The starting design was a nanobody that lay across the strands of a DUF2963 domain-containing protein from Candidatus Phytoplasma solani, touching it with all three CDRs. Nothing was measured at the bench: the structures and every effect on binding were computed.

Target: MVRPLKTINNQRRIKKMQKAKEYQTINYQSDGKTINFIEEFDPSTDKPVKTTFYQSDGTTVDYISEFDPSTRKIVKVTNFQQDGTTVDSISDFDPSTGKKVKTINYRSDGTIIDIFNF

Starting nanobody: QVQLQESGGGLVQPGGSLRLSCAASGRTGGFSTAGWFRQAPGKGREFVASIRLSGGYTDYTDSVKGRFTISRDNAKNTMYLQMNNLKPEDTATYYCARFIMYGGTVDEDDVDHWGQGTQVTVSS

The predicted pose of the binder on its target:
Amino acid sequence: MVRPLKTINNQRRIKKMQKAKEYQTINYQSDGKTINFIEEFDPSTDKPVKTTFYQSDGTTVDYISEFDPSTRKIVKVTNFQQDGTTVDSISDFDPSTGKKVKTINYRSDGTIIDIFNF
Amino acid sequence: QVQLQESGGGLVQPGGSLRLSCAASGRTGGFSTAGWFRQAPGKGREFVASIRLSGGYTDYTDSVKGRFTISRDNAKNTMYLQMNNLKPEDTATYYCARFIMYGGTVDEDDVDHWGQGTQVTVSS
Repeated sequence: MVRPLKTINNQRRIKKMQKAKEYQTINYQSDGKTINFIEEFDPSTDKPVKTTFYQSDGTTVDYISEFDPSTRKIVKVTNFQQDGTTVDSISDFDPSTGKKVKTINYRSDGTIIDIFNF
Repeated sequence: QVQLQESGGGLVQPGGSLRLSCAASGRTGGFSTAGWFRQAPGKGREFVASIRLSGGYTDYTDSVKGRFTISRDNAKNTMYLQMNNLKPEDTATYYCARFIMYGGTVDEDDVDHWGQGTQVTVSS
């Protein structure tokens, strides 16, 4: 498996008196310069709360994962269609177990195709 | 549930090629990623390759880079693994999988659904 050779976290050091400071790391594709995904952190806990995955171009959103800040388990995944803006599906997860509990699939016009409960 | 059916395994000489297919049916939505894992006798399942279903980003374990190519045909809900220049160490049961990646790596515990497996044997 080829991963980005390093994660650059120039913002990881937190000053407690700073407000509105975004905390994120950028992970790159194997070329070392095209973005694979960006992790965003809760500044109070220094734990991930959101990861945005990009398509091969490094700019168009592929899907977004969201995490419970206390349990650090996945709670929501939004999959986008190839345009990076139209929702394809939304999956919800139990914040205590991290297991998938529901997926809603959407048509391109935003109407629901179906709902799966797990 | 999603149903995954592998095909294309078989017996092949070293240096030969095989193309594996994984057809998905049933509830196919709600996954970001499809991939292949393999299990040699006496070993755990190891990651081989993945492709993001919407974005097309591909990833490979180092030992197969340049020899294996993963692809998909979303209209047919089918994923493929083209395996070239096969070596005896590629001998394994190959499993297709569907999952959501949460970080930059994936292991077998992250897989939401497995196929039944197809045998690939590369005999010297």

Numbering runs sequentially along each chain, not by an antibody scheme. In CDR2, R52 reached the target's N36, F53, Y54 and D62. In CDR3, I100 and Y102 rested on the target's V77 and I74, while D112 formed a salt bridge with its K100. CDR1 added contacts with the target's Y63, K100 and F116. Each step mutated the best design so far, the parent.

The first step was F31W in CDR1, where the phenylalanine only grazed the target's N79 and K100. The variant's affinity probably stayed level with the parent's. The indole packed against the target's K100 and F118, but CDR2 lost contacts with D62 and S56, which may have offset the gain. F31 stayed.

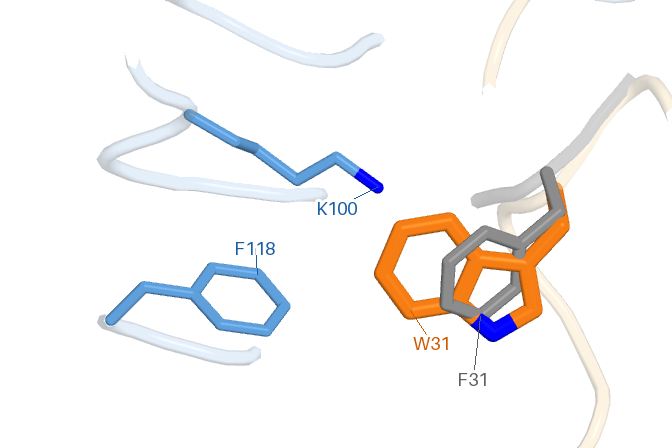
F31W near the target's K100 and F118, with the old side chain gray, the new one orange and target residues blue. These views use one predicted model apiece and draw its polar contacts as dashes; a bond that most other predictions lack is treated as absent in the text.

G56Q added a side chain to a CDR2 glycine that brushed the target's S56. It seemed to leave predicted affinity lower, and was dropped. The variant could not be placed reliably, so I can only suggest that the loop needed glycine's small size or backbone freedom.

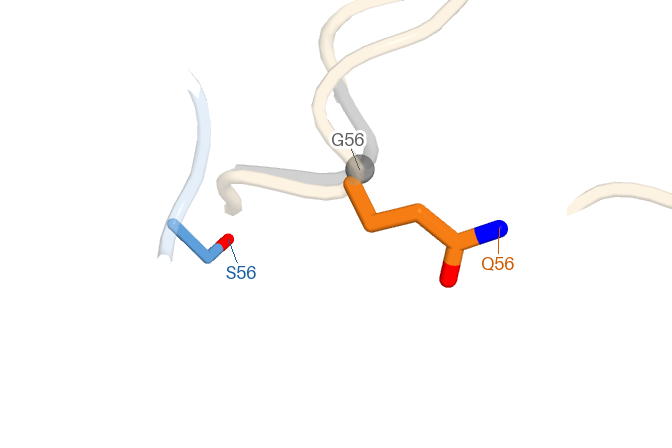
G56Q laid onto the earlier design's pose, beside the target's S56.

T33K replaced a CDR1 threonine in faint contact with the target's Y63. The computed strength of binding shrank, and T33 was retained. No trustworthy pose emerged; perhaps a long, charged side chain had no room beside that ring.

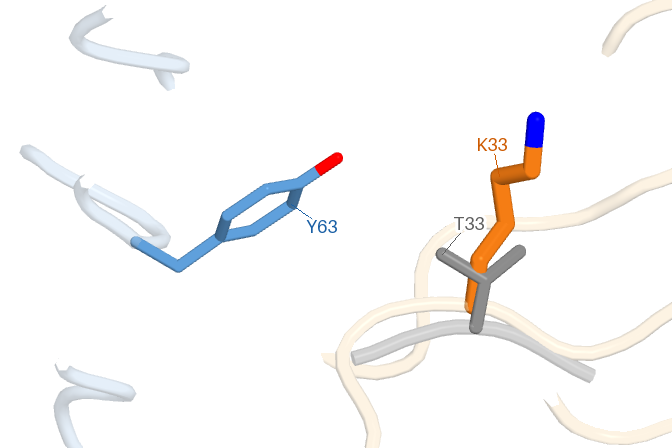
T33K and the target's Y63.

Y102K exchanged the CDR3 tyrosine lying against the target's I74. In silico it looked like an upgrade, and it became the parent. The lysine still packed against I74 and added a hydrogen bond to the backbone of the target's G98. Its methylenes presumably took over the ring's packing while its amine reached a polar partner.

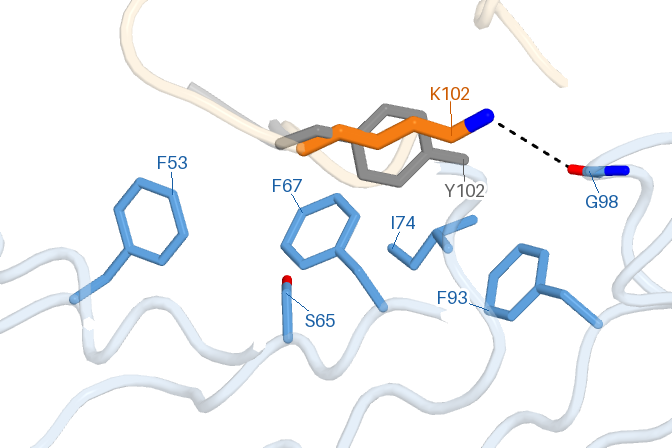
Y102K among the target's F53, S65, F67, I74, F93 and G98.

G29H changed a CDR1 glycine that just reached the target's N105. Relative to the parent, it probably bound about the same. The histidine settled against N105, while the binder's M101 traded a backbone hydrogen bond to Y63 for packing. The adjustments apparently balanced out, and G29 remained.

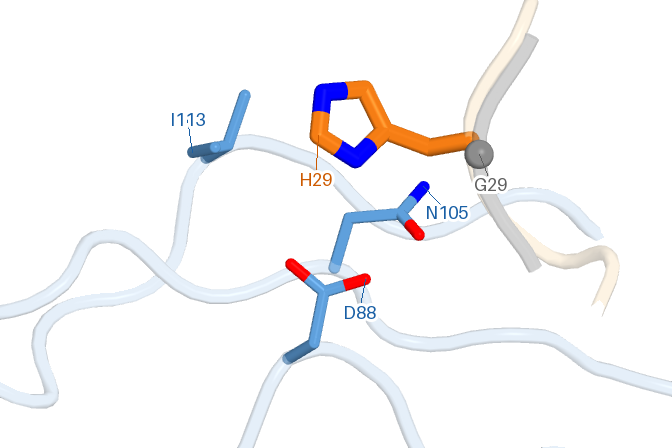
G29H with the target's D88, N105 and I113.

R52S shortened the CDR2 arginine that hydrogen-bonded to the target's N36 and Y54 backbone and lay against F53 and D62. Predicted affinity sank far below the parent's, so R52 stayed. There was no dependable pose to inspect, but serine could hardly span those partners or complement the charge of D62.

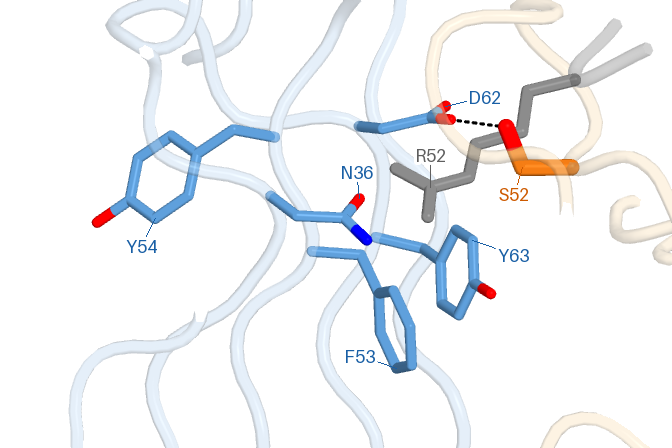
R52S facing the target's N36, F53, Y54, D62 and Y63.

I100F and M101I came together in CDR3. The binder's I100 sat on the target's V77 and F93, and M101 made a backbone hydrogen bond to Y63. The pair seemed to leave modelled affinity where it was, and was not kept. Those contacts survived, with F100 also reaching the target's Y63 and I101 reaching F53. Extra hydrophobic contact evidently brought no net benefit, though opposing effects could have cancelled.

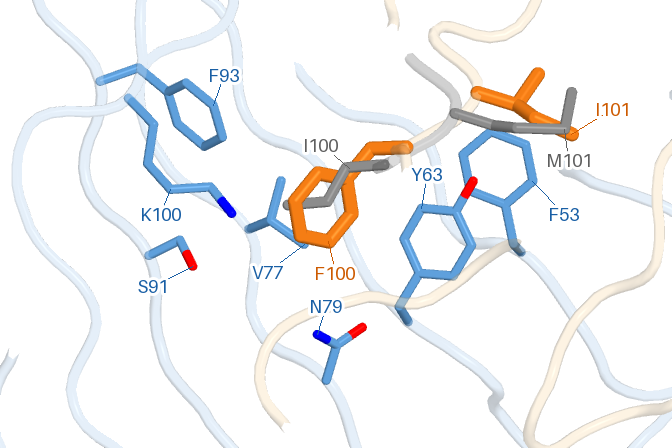
I100F and M101I over the target's F53, Y63, V77 and F93.

S54Y replaced the CDR2 serine that hydrogen-bonded to the backbone of the target's F80. The expected strength of binding held steady. The tyrosine gave up that bond and lay against the target's Q81, Q82 and D88, seemingly an even exchange. The parent kept its serine.

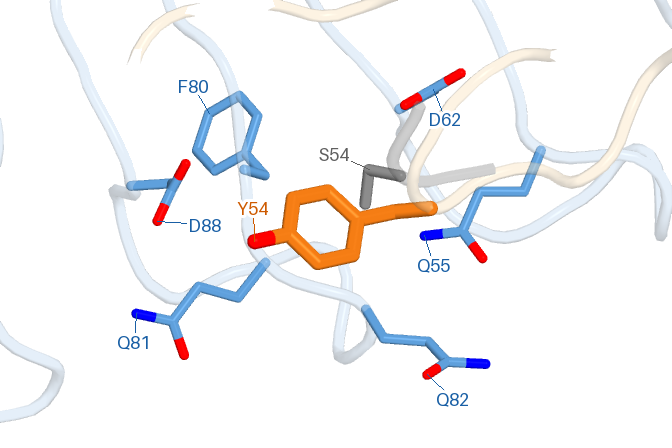
S54Y near the target's F80, Q81, Q82 and D88.

The next step combined Y57R in CDR2 with G103N in CDR3. Y57 packed against the target's Q29 and N36, with hydrogen bonds to N36 and, through its backbone, S56; G103 skimmed the target's F53. Computationally this was a large upgrade, and both mutations were carried forward. R57 hydrogen-bonded to N36 and the backbone of Y54, whereas N103 touched the target only lightly. The pose also shifted, with R52 leaving N36 and F53 for Y63 and N79. Arginine's reach and hydrogen-bond donors plausibly suited this polar patch, but neither mutation was tried alone, so the credit cannot be divided.

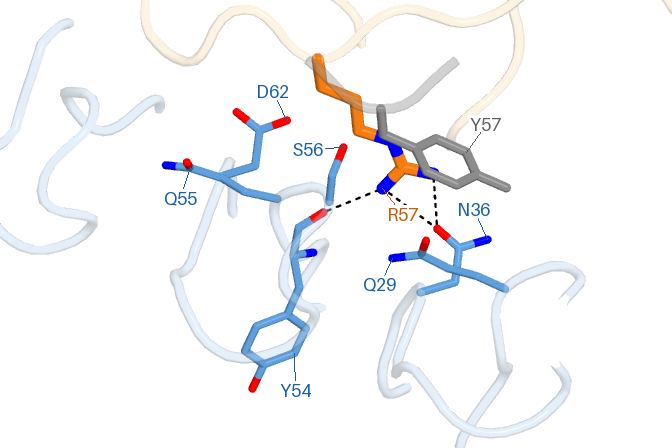
Y57R with the target's Q29, N36, Y54, Q55, S56 and D62.

A34S added a hydroxyl to a CDR1 residue with no lasting target contact. The variant probably bound far worse than the parent, and was discarded. Serine made no contact either, although R52 lost its packing on the target's D62. The contacts hardly explain so large an effect; the alanine may have supported the loops from within.

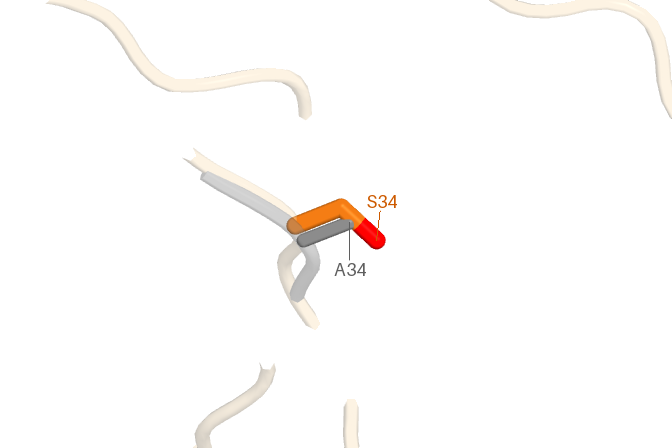
A34S, with no target residue close enough to draw.

E108I removed a charge from a CDR3 position that stood clear of the target. Affinity probably remained at the parent's level. The isoleucine found no partner either, consistent with a position outside the interface, and it was not adopted.

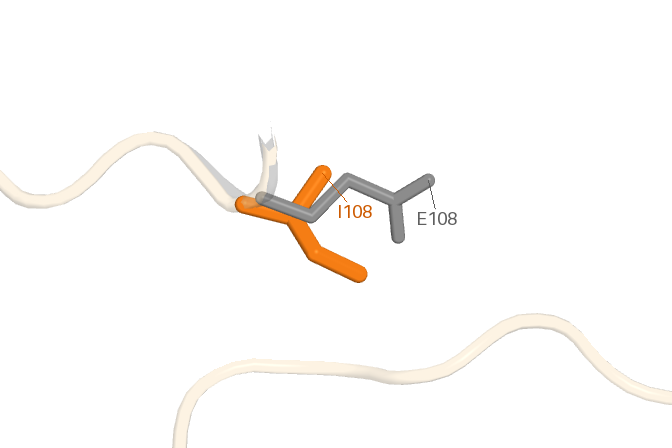
E108I, with no target residue within drawing range.

L53R in CDR2 was then paired with E108I; neither original residue had a steady hold on the target. Together they seemed to leave predicted affinity far lower, and the parent stood. R53 formed a salt bridge with the target's D88, but the pose moved, CDR1 lost hydrogen bonds to I115 and N105, and R52 came off D62. Since E108I alone was neutral, L53R was the likely cause, its new ion pair apparently costing better contacts elsewhere.

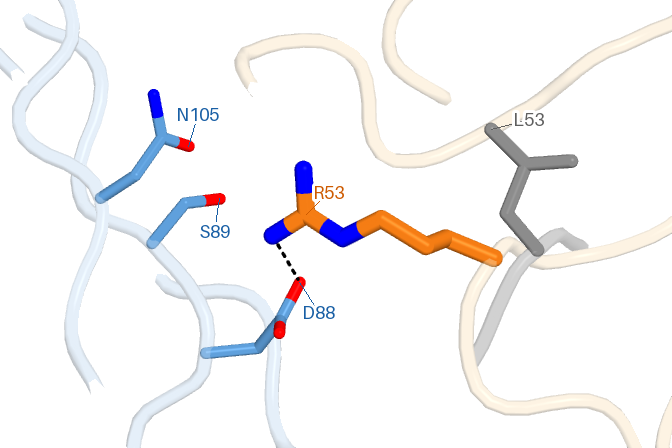
L53R near the target's D88, S89 and N105.

M101F and N103W put two aromatics into CDR3, where M101 rested on the target's Y63 and N103 lightly met F53, Y63 and I74. The computed strength of binding fell steeply, and both were rejected. With no credible pose, crowding against the target's own rings is only a guess, and neither mutation can be singled out.

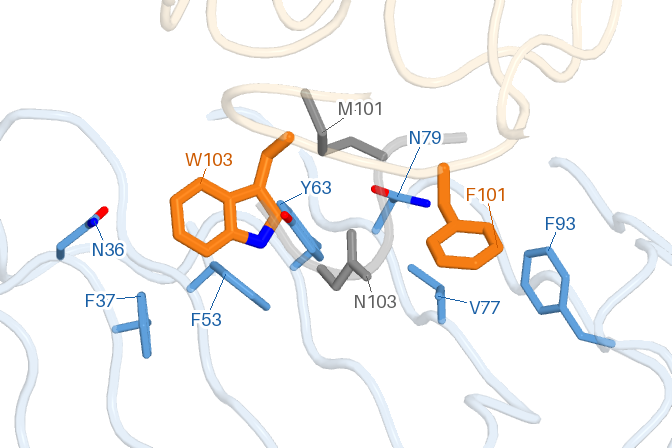
M101F and N103W laid onto the earlier design's pose, near the target's F37, F53, Y63 and F93.

I100L moved the branch point of a CDR3 side chain that by now touched the target's V77, S91, F93 and K100. In the model it was a severe downgrade, so I100 stayed. Leucine held V77 and F93 but lost the others, and R52 again slipped from D62. Phenylalanine had been tolerated here, alongside M101I in an earlier parent, so I suspect the particular fit mattered more than size or hydrophobicity.

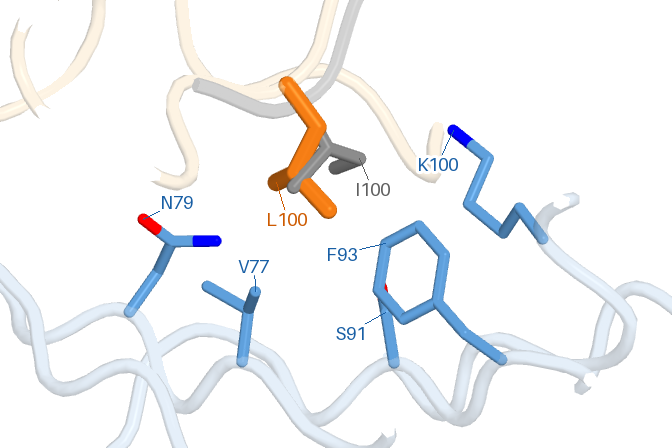
I100L against the target's V77, N79, S91, F93 and K100.

G104P replaced a CDR3 glycine whose backbone hydrogen-bonded to the target's Y63. Compared with the parent, it probably bound far worse, and was set aside. Proline packed against the target's F37 and F53, but that bond vanished, as did those from R52 to N79 and K102 to G98. Proline lacks an amide hydrogen and restricts the backbone, either of which could have upset the loop.

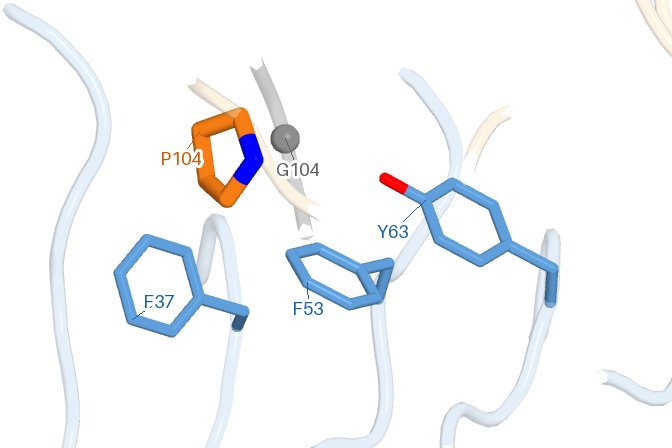
G104P beside the target's F37, F53 and Y63.

S32N lengthened a CDR1 serine that scarcely reached the target's N79. The variant's affinity probably rose above the parent's, and it was kept. The asparagine packed against N79 and hydrogen-bonded to it, and K102 gained contact with the target's V77. The direct amide pairing apparently outweighed lost hydrogen bonds from R27, G30 and R52, the last of them to N79 itself.

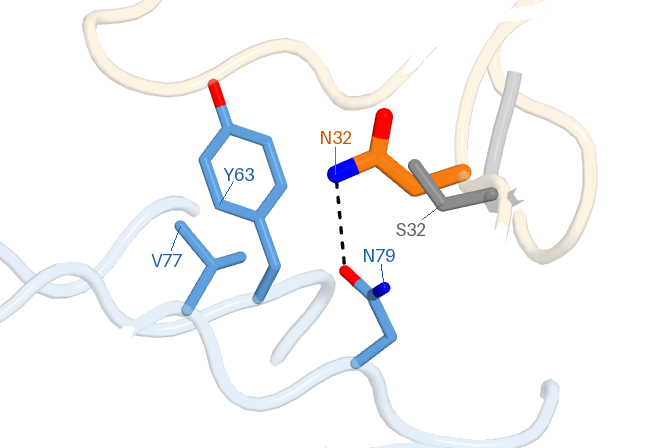
S32N with the target's Y63, V77 and N79.

That left the best design, carrying S32N, Y57R, Y102K and G103N. It had a confidently modelled interface and was predicted to bind far better than the start.

Final nanobody: QVQLQESGGGLVQPGGSLRLSCAASGRTGGFNTAGWFRQAPGKGREFVASIRLSGGRTDYTDSVKGRFTISRDNAKNTMYLQMNNLKPEDTATYYCARFIMKNGTVDEDDVDHWGQGTQVTVSS

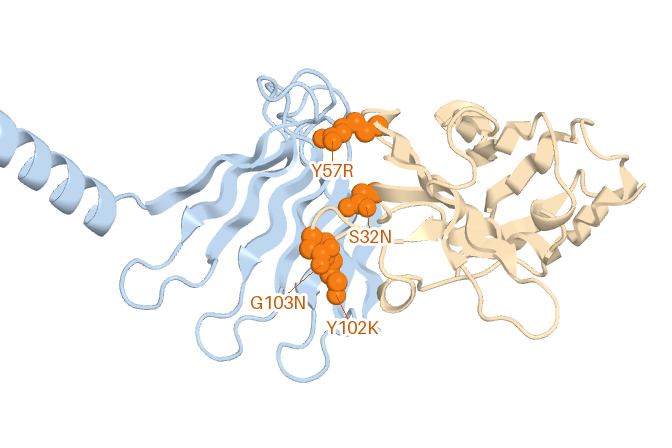
The final complex, with the target pale blue, the binder pale orange and side chains that differ from the start as orange spheres.

For this target, the predictions favored long or well-placed polar side chains around a closely fitted hydrophobic contact. In CDR2, that meant arginine at 52, salt-bridging the target's D62 and lying on Y63, and arginine at 57, introduced with N103, reaching the target's N36 and Y54 backbone. In CDR1, asparagine at 32 suited the target's N79. In CDR3, they favored isoleucine at 100 on the target's V77 and F93, lysine at 102 stretching past I74 to the G98 backbone, and glycine at 104 bonding to Y63, with M101 on Y63 and the salt bridge from D112 to the target's K100 retained.

Larger rings at binder positions 29, 31 and 54 brought no predicted gain. The predictions argued against shortening R52, enlarging T33, A34 or G56, and introducing arginine at 53, leucine at 100, proline at 104 or paired aromatics at 101 and 103. A new contact was no guarantee of improvement, especially when it came at the expense of the existing network.